The target is a bacterial HPt domain-containing protein: MNELKYDIKKIVEFLGGGIDETIIASLIGIFVSSVNDEFPAFAEAVAADDRSAIHKIGHKLKGSSANLGFEYFRKLCEDLEQHARNDLDFDYKAAFEQLGTEKQSIEEWFDSVKADYGL

The starting antibody Fv, with its heavy (HC) and light (LC) chains each numbered sequentially, is: VH: QVQLQQSGAELVKPGASVKLSCTPSGFSLRDLLVQWVKQRPEQGLEWIGRILAASNYKKYDPKFQGKATITADTSSNTAYLQLSSLTSEDTAVYYCASGLVFDGGIIPFAYWGQGTTVTVSS VL: DIEMTQSPSSLGVSVGEKVTMSCKSSQNLFYSGNGINFLAWYQQKPGQSPKLLIYWASNRYSGVPDRFTGTGSGTDFTLTISSVKAEDLAVYYCQQDRDVPFTFGAGTKLELK

Predicted complex (target, then binder):
């Protein structure tokens, strides 16, 4: 559905400064790897209703996504983080399921473009 | 807070090469955009280039291409600056620095190592 | 390359005085895409490495005292110390990260009388 949802050129145009498409593509690769490394522990935390772990992992992944233009991913992490931080009733499993769908969308998009940057 | 530990002072002869190291403590090098800066008293601060250790990304100021080689070894958690064909113009303090990612941007020089003095003596 | 020009090259002050120093760039550092001025200020005390004070022209970095204020936009920027302390003896550098290669000014040396 959203195969054109993400655009490295638009991220570069927004960020400006000494940023180019190659560094952004490289940072996205690092982000995807970091998410894959953290996701098993995040899923376990959600399944166990471990509010402390949900807060910690959600905070980390929110920070990782913020500057790469993955706003929906960031928002889902923020929702998980803030509700867990405040020990609030919240459908953590549903939010995490949406995060997993967004993770896959980002991965599929990045796989479609990464060869353009030697990745 | 990231601390960047740099290798010790170097006294070297013209024409030689030197390899300087920069090791973050408390952080994985894979998470850092490492930058190198040269400082001479009368020439000020000069950006040499940067490396993203988890990828093949490097960028140099054209003035330093051929002089400087930036590398990283994630298994030793260490970034390197190699300077070749040394001359008196290479006598300087060399810093590694790391960027910081904030909302909407990257700050390339948020953390600095203590510097490594290289003295090229004829 | 973007040239960065700082003035004055040195400045003598007494404790408690207000200090201003100038940084001018040869090209516009304001980026309309995000509204950021890509200008930073660093403090370097004798025998120490540089230390970030101000990023994006006016944002104080964590732990920096509020007597340090960055202002300006475009090509003209100012660092102000509202009431100088003895510990502020240093060289102050501006730096642009609008475009590579990143470039620094030559510095303003702050000396206490």
């Amino acid at each position: 559905m959203n195969e054109l949802k993400y655009d490295i050129k638009k991220i570069v145009e927004f960020l400006g400064g000494g940023i180019d498409e190659t560094i952004i593509a490289s940072l996205i690769g690092i982000f995807v790897s970091s998410v894959n490394d953290e996701f098993p522990a995040f899923a376990e935390a959600v399944a166990a209703d471990d509010r402390s772990a949900i807060h910690k992992i959600g905070h980390k992944l929110k920070g990782s996504s913020a500057n790469l233009g993955f706003e929906y991913f960031r928002k889902l992490c923020e929702d998980l983080e803030q509700h867990a931080r405040n020990d609030l009733d919240f459908d953590y499993k549903a939010a995490f399921e949406q995060l997993g769908t967004e993770k896959q969308s980002i991965e599929e998009w990045f796989d479609s473009v990464k060869a353009d940057y030697g990745l | 807070q990231v601390q960047l530990q740099q290798s010790g002072a170097e006294l070297v002869k013209p024409g030689a090469s030197v390899k300087l190291s920069c090791t973050p403590s408390g952080f994985s090098l894979r998470d850092l955009l490492v930058q190198w800066v040269k400082q001479r008293p009368e020439q000020g601060l000069e950006w040499i280039g940067r490396i993203l250790a988890a990828s093949n990304y490097k960028k140099y100021d054209p003035k330093f291409q051929g002089k400087a080689t930036i590398t990283a070894d994630t298994s030793s958690n260490t970034a390197y600056l190699q300077l070749s064909s040394l001359t008196s113009e290479d006598t300087a303090v060399y810093y590694c620095a790391s960027g910081l990612v904030f909302d909407g941007g990257i700050i390339p020089f948020a953390y600095w190592g203590q510097g490594t003095t290289v003295t090229v003596s004829s | 390359d973007i040239e960065m020009t700082q003035s004055p090259s040195s400045l003598g002050v007494s404790v408690g005085e207000k200090v201003t120093m100038s940084c001018k760039s040869s090209q516009n550092l304001f980026y309309s895409g995000n509204g950021i001025n890509f200008l930073a200020w660093y403090q370097q005390k004798p025998g120490q490495s540089p230390k970030l004070l101000i990023y994006w022209a006016s944002n104080r970095y964590s732990g920096v005292p509020d007597r340090f204020t960055g202002t300006g936009s475009g090509t003209d920027f100012t660092l102000t110390i509202s009431s100088v302390k003895a510990e502020d003896l240093a060289v102050y550098y501006c730096q642009q990260d609008r475009d590579v290669p990143f470039t620094f000014g030559a510095g303003t040396k702050l000396e206490l009388k």

All structures and binding outcomes here are computational predictions, and none has been measured.

What does HC Ile106→Phe + LC Phe38→Tyr + LC Val100→Tyr do to the starting design, the first baseline? HC Ile106 rests on target Ile19, LC Phe38 covers target Gly16 and Gly17, and LC Val100 grazes target Gly18.

Result: Predicted affinity is far lower, and the baseline stays. The variant cannot be placed reliably on the target. A tyrosine hydroxyl may fit poorly against the glycine loop, but no substitution can be singled out.

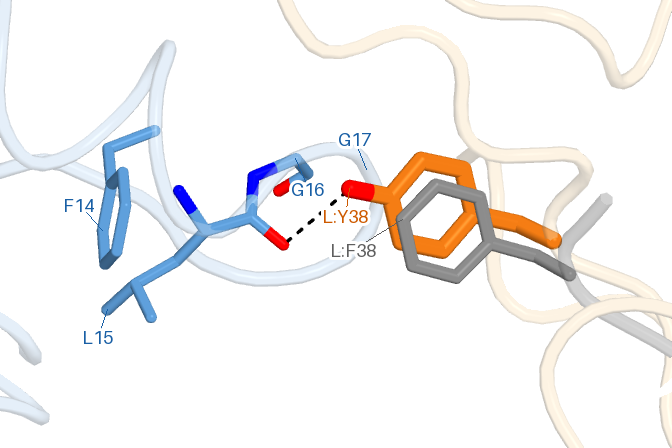
LC Phe38→Tyr beside target Phe14 to Gly17, with the old side chain gray, the new one orange and target residues blue. Dashes in these pictures mark polar contacts in a single prediction; the text goes by what most predictions agree on, which may be fewer bonds.

What happens with HC Ile106→Phe + LC Gly33→Lys? The isoleucine lies against target Ile19, and the glycine just reaches target Phe14.

Result: The predicted effect is positive, and both are kept. HC Phe106 still meets target Ile19, while LC Lys33 forms a salt bridge with target Glu13. That charge pairing plausibly helps, and HC Phe106 alone is unlikely to explain the previous loss.

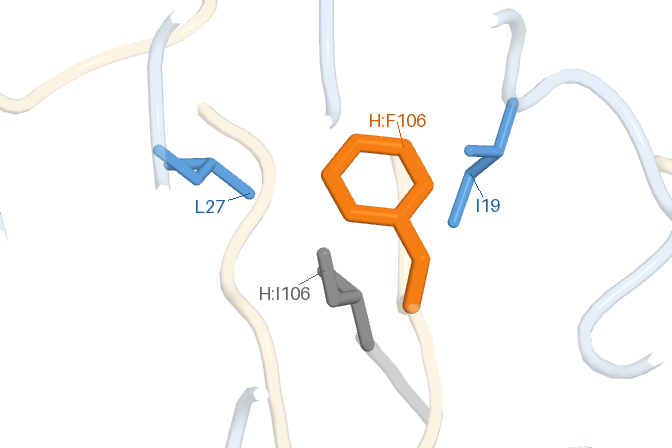
HC Ile106→Phe with target Ile19 and Leu27.

How does HC Gly104→Pro + HC Ile107→Leu fare? Neither original residue touches the target consistently.

Result: This variant has higher predicted affinity and becomes the baseline. HC Pro104 only brushes target Asn67, and HC Leu107 finds no lasting partner, so contacts explain little. Proline restricts the backbone and may steady CDR-H3.

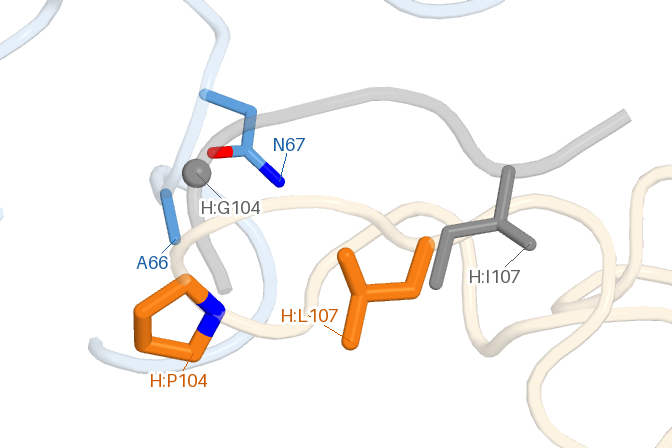
HC Gly104→Pro + HC Ile107→Leu near target Ala66 and Asn67.

What follows from LC Phe38→Pro + LC Asp97→Gly + LC Val100→Leu? The ring covers target Gly16 and Gly17, the aspartate skims Gly17 and Gly18, and the valine grazes Gly18.

Result: Predicted affinity is lower, so the variant is dropped. LC Gly97 makes a backbone hydrogen bond with target Gly18, but LC Pro38 loses hold of the loop and LC Phe102 no longer rests on Gly18. Glycines expose flat backbone that suits aromatic rings, and losing this cover probably outweighs the new bond.

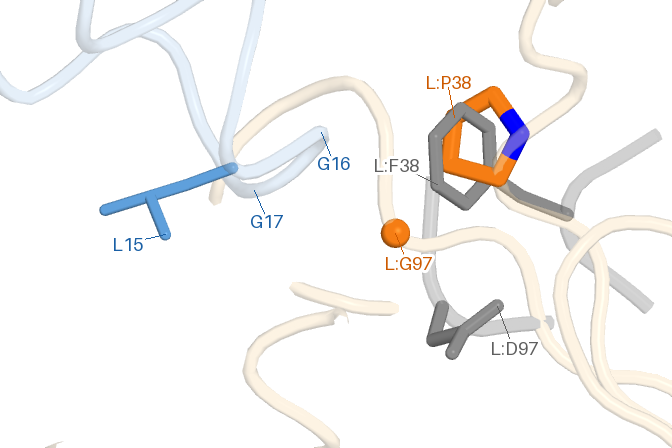
LC Phe38→Pro + LC Asp97→Gly with target Leu15, Gly16 and Gly17.

What about HC Asn56→Gly + HC Val101→Ile + LC Asp97→Ser? The asparagine has no regular contact, the valine sits against target Leu27, and the aspartate skims target Gly17 and Gly18.

Result: All three carry forward, as the predicted effect is positive. HC Ile101 reaches target Ile30 as well as Leu27, and HC Ser55 gains a hydrogen bond to target Ser26, though LC Phe102 leaves target Gly18. Fuller coverage of the hydrophobic helix face may contribute.

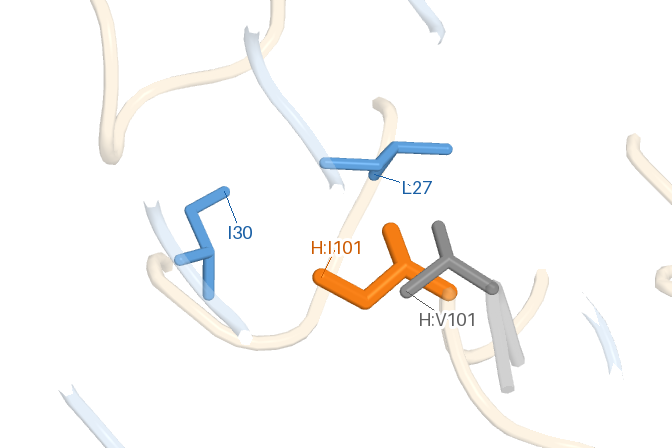
HC Val101→Ile with target Leu27 and Ile30.

What does HC Arg30→Lys do? This CDR-H1 arginine makes no sustained contact with the target.

Result: Predicted affinity is essentially unchanged, and the baseline keeps arginine. Lysine also finds no partner, consistent with a charge-preserving swap outside the interface.

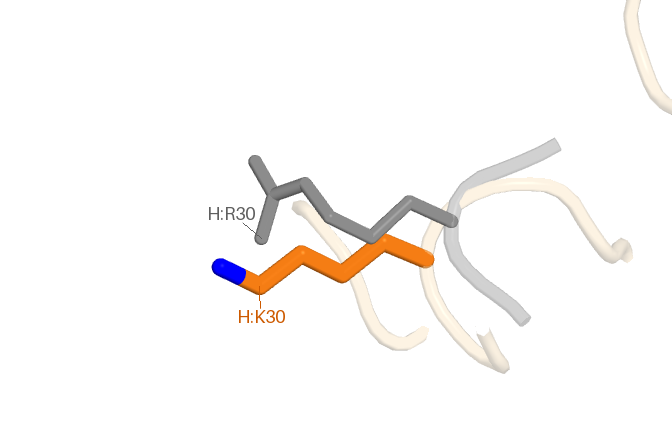
HC Arg30→Lys, with no target residue close enough to show.

How does HC Leu52→Ile + HC Ala110→Ile + LC Asp99→Ser compare? The leucine meets target Ser26, Leu27 and Ile30, the alanine has no stable contact, and the aspartate brushes target Gly18.

Result: Predicted affinity is higher, making this the baseline. HC Ile52 now lies on target Ile23 and Leu27, while HC Leu33 loses Ile23. HC Ser55 gains target Ile30, HC Phe102 gains target Leu27, and HC Lys59 forms a salt bridge with target Asp20. Isoleucine's different branching may reseat CDR-H2, although the other substitutions could act indirectly.

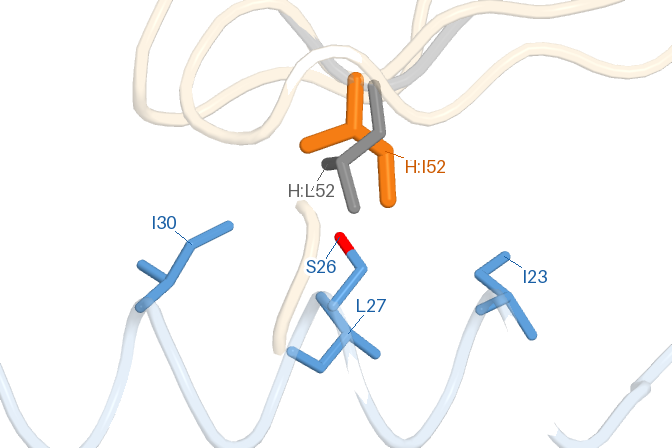
HC Leu52→Ile with target Ile23, Ser26, Leu27 and Ile30.

What comes of HC Gly99→Ala + HC Ile101→Leu? The glycine lacks a regular target partner, and the isoleucine spans target Leu27 and Ile30.

Result: The predicted effect is about neutral, and neither is adopted. HC Leu101 keeps both partners, suggesting that either isomer fills this spot. HC Ile52 loses target Leu27 and HC Asp103 loses its backbone bond to target Asn67, with no evident net cost.

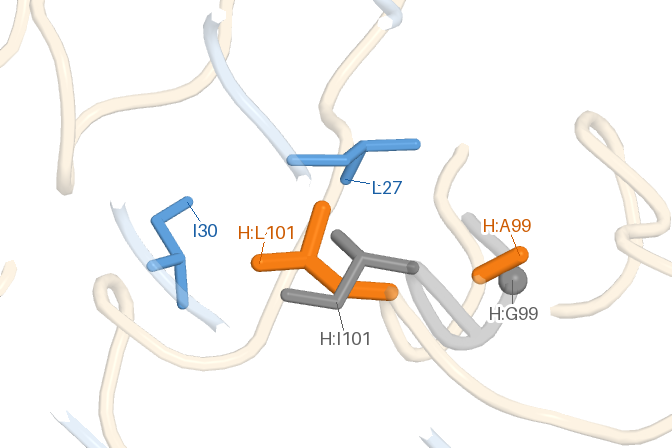
HC Gly99→Ala + HC Ile101→Leu with target Leu27 and Ile30.

What is the effect of HC Arg50→His + LC Arg98→Ser? Both arginines hydrogen-bond to the backbone of target Gly18, LC Arg98 through its own backbone.

Result: Predicted affinity is about the same, and the baseline stands. LC Ser98 preserves the bond, which needs no particular side chain. HC His50 loses contact, so the bond from HC Arg50 appears dispensable, unless the serine compensates.

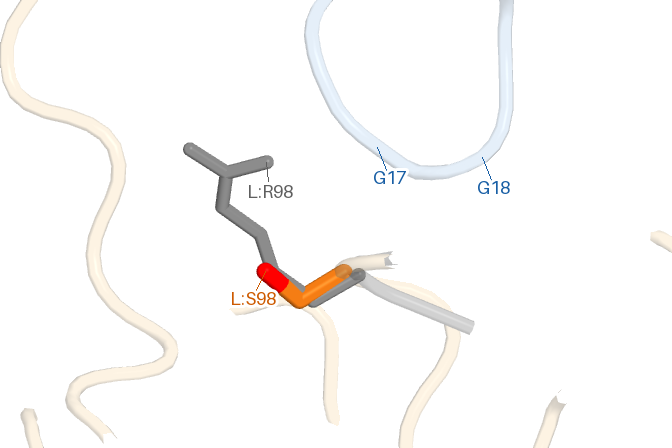
LC Arg98→Ser with target Gly17 and Gly18.

What happens with HC Arg50→Ala + LC Tyr31→Val? The arginine bonds to target Gly18. The tyrosine hydrogen-bonds to the backbone of target Glu13 and lies along Glu13 to Gly16.

Result: The predicted effect is strongly negative, and both are discarded. HC Ala50 has no lasting contact, and LC Val31 retains only target Gly16. Since the histidine variant tolerates losing the arginine's bond, the missing tyrosine is the likelier cause, though alanine may also leave a cavity.

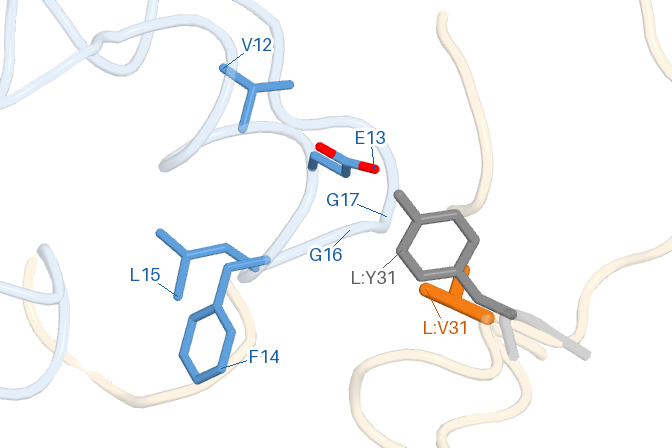
LC Tyr31→Val with target Val12 to Gly17.

How does HC Ser55→Ile + LC Phe38→Leu fare? The serine hydrogen-bonds to target Ser26 and nestles against Ser26 and Ile30, while the ring covers target Gly16 and Gly17.

Result: The baseline stays, since predicted affinity is much lower. No reliable bound arrangement emerges, so new contacts cannot be read. Isoleucine replaces a hydroxyl with bulk and leucine lacks a flat face; either could spoil a close fit.

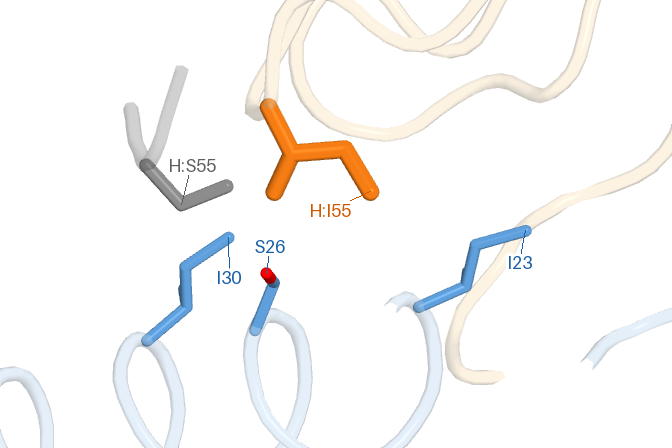
HC Ser55→Ile with target Ile23, Ser26 and Ile30.

What about HC Gly56→Asp + HC Ile101→Val + LC Tyr31→Arg? The glycine has no consistent contact, the isoleucine spans target Leu27 and Ile30, and the tyrosine lines target Glu13 to Gly16.

Result: Predicted affinity is far lower, and none is kept. LC Arg31 retains the bond to the target Glu13 backbone but loses Phe14 and Leu15. HC Val101 misses target Ile30, and HC Ser55 parts from target Ser26. One preserved hydrogen bond apparently cannot make up for the lost packing.

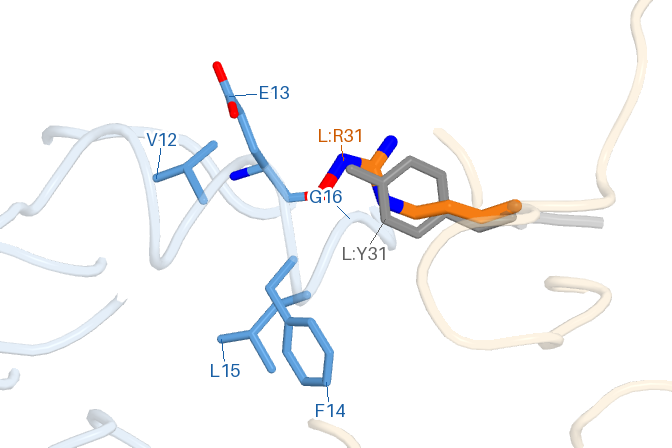
LC Tyr31→Arg with target Val12 to Gly16.

What does HC Tyr57→Arg + HC Phe106→Met do? The tyrosine rests on target Thr22 and Ile23, and the phenylalanine now contacts target Leu15, Ile19 and Leu27.

Result: A large negative predicted effect leaves the baseline in place. HC Arg57 hydrogen-bonds to target Ser26 and the Tyr117 backbone but gives up Ile23, and HC Met106 makes no lasting contact. Flexible chains probably cover this hydrophobic patch less well than rings do.

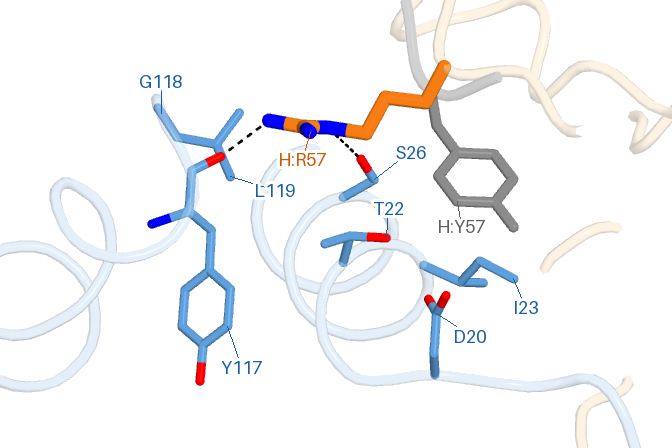
HC Tyr57→Arg with target Thr22, Ile23, Ser26 and Tyr117.

What follows from HC Arg50→Lys + HC Phe102→Met + LC Ser99→Ile? The arginine bonds to target Gly18, which the serine grazes, and the ring sits among target Leu27, Ile30, Phe31 and Ser64.

Result: The variant is rejected, with far lower predicted affinity. HC Lys50 loses the bond, and LC Ile99 still only grazes target Gly18. HC Met102 gains a backbone bond to target Asn67 but loses Leu27. The ring may fill the space between the helices better, though its role is not isolated.

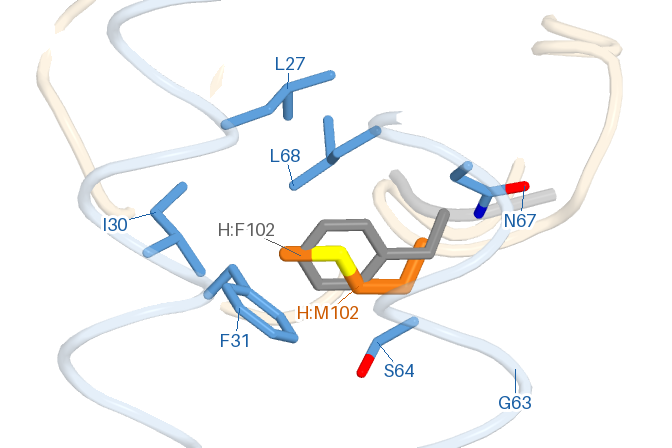
HC Phe102→Met with target Leu27, Ile30, Phe31, Ser64 and Asn67.

How does HC Ile101→Val + HC Asp103→Ser compare? The isoleucine touches target Leu27 and Ile30, and the aspartate's backbone hydrogen-bonds to target Asn67.

Result: The predicted effect is negative, and the baseline holds. HC Val101 again falls short of target Ile30, and HC Ser103 merely brushes target Asn67. Both losses may count, but the neutral HC Leu101 variant also lacks that bond, which points toward valine's shorter reach.

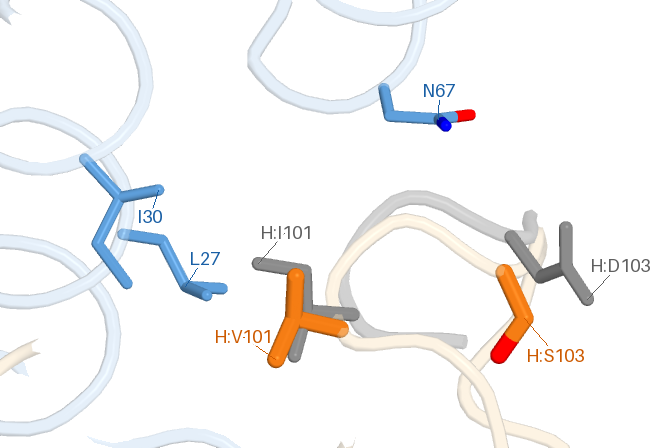
HC Ile101→Val + HC Asp103→Ser with target Leu27, Ile30 and Asn67.

What comes of HC Ala54→Arg + LC Phe38→Pro + LC Ser99→Lys? The alanine abuts target Ile30, the ring covers target Gly16 and Gly17, and the serine skims target Gly18.

Result: Predicted affinity is much lower, and all three are dropped. HC Arg54 keeps target Ile30 and adds a hydrogen bond to Ser34, but LC Pro38 scarcely reaches target Gly17, and LC Tyr31 loses target Leu15. Uncovering the glycine loop is again a plausible cause, and the added charges may contribute.

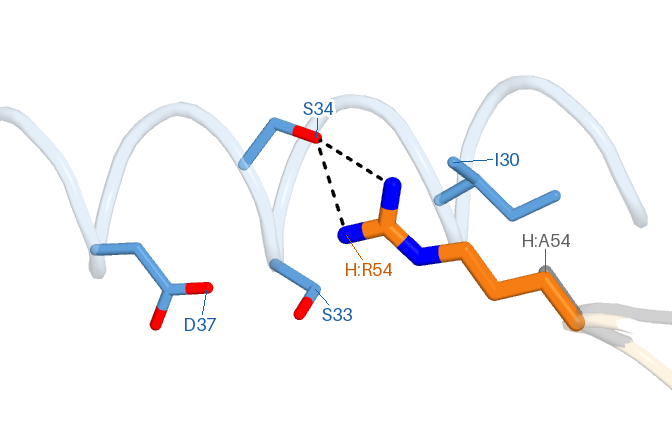
HC Ala54→Arg with target Ile30, Ser33, Ser34 and Asp37.

What is the effect of HC Pro108→Leu? This CDR-H3 proline has no sustained target contact.

Result: Predicted affinity is higher, and the substitution is kept. HC Leu108 has no steady partner either, but HC Leu107 now rests on target Ile19 in place of HC Phe106, and HC Phe102 leaves target Leu27. The benefit seems indirect, perhaps because the loop can settle differently without proline.

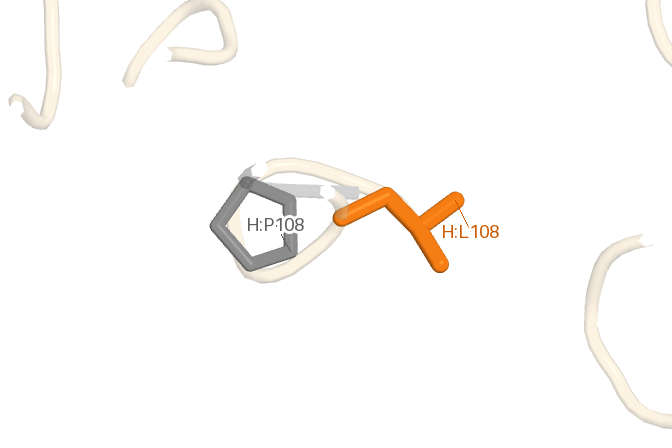
HC Pro108→Leu, with no target residue close enough to show.

This variant is the best overall, with far higher predicted affinity than the start. It carries HC Leu52→Ile + Asn56→Gly + Val101→Ile + Gly104→Pro + Ile106→Phe + Ile107→Leu + Pro108→Leu + Ala110→Ile, and LC Gly33→Lys + Asp97→Ser + Asp99→Ser.

Its sequence is: VH: QVQLQQSGAELVKPGASVKLSCTPSGFSLRDLLVQWVKQRPEQGLEWIGRIIAASGYKKYDPKFQGKATITADTSSNTAYLQLSSLTSEDTAVYYCASGLIFDPGFLLFIYWGQGTTVTVSS VL: DIEMTQSPSSLGVSVGEKVTMSCKSSQNLFYSKNGINFLAWYQQKPGQSPKLLIYWASNRYSGVPDRFTGTGSGTDFTLTISSVKAEDLAVYYCQQSRSVPFTFGAGTKLELK

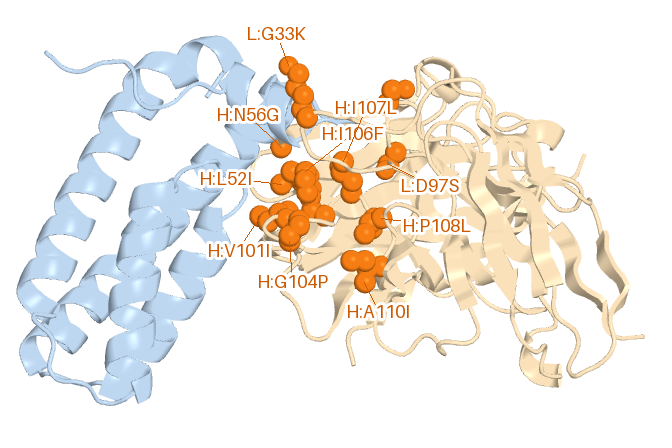
The final complex, with the target pale blue, the binder pale orange and side chains that differ from the start as orange spheres.

The predictions favor hydrophobic cover over the target's Ile19, Ile23, Leu27, Ile30 and Phe31. That means rings at HC 57, 102 and 106, aliphatic chains at HC 52 and 107, and isoleucine or leucine at HC 101. Along target Glu13 to Gly18, they favor aromatic LC Tyr31 and LC Phe38, with hydrogen bonds to the target backbone from LC Asn34 and the main chain of LC 97 and 98. The favored design also pairs LC Lys33 with target Glu13, HC Lys59 with target Asp20, and a small HC Ser55 with target Ser26. Behind the interface, leucine is preferred to proline at HC 108.

The predictions argue against trading the interface rings for smaller or more flexible side chains, even when new hydrogen bonds appear. They also disfavor altering LC Phe38, shortening HC 101 to valine and enlarging HC Ser55, although each of these cautions rests on variants with several substitutions.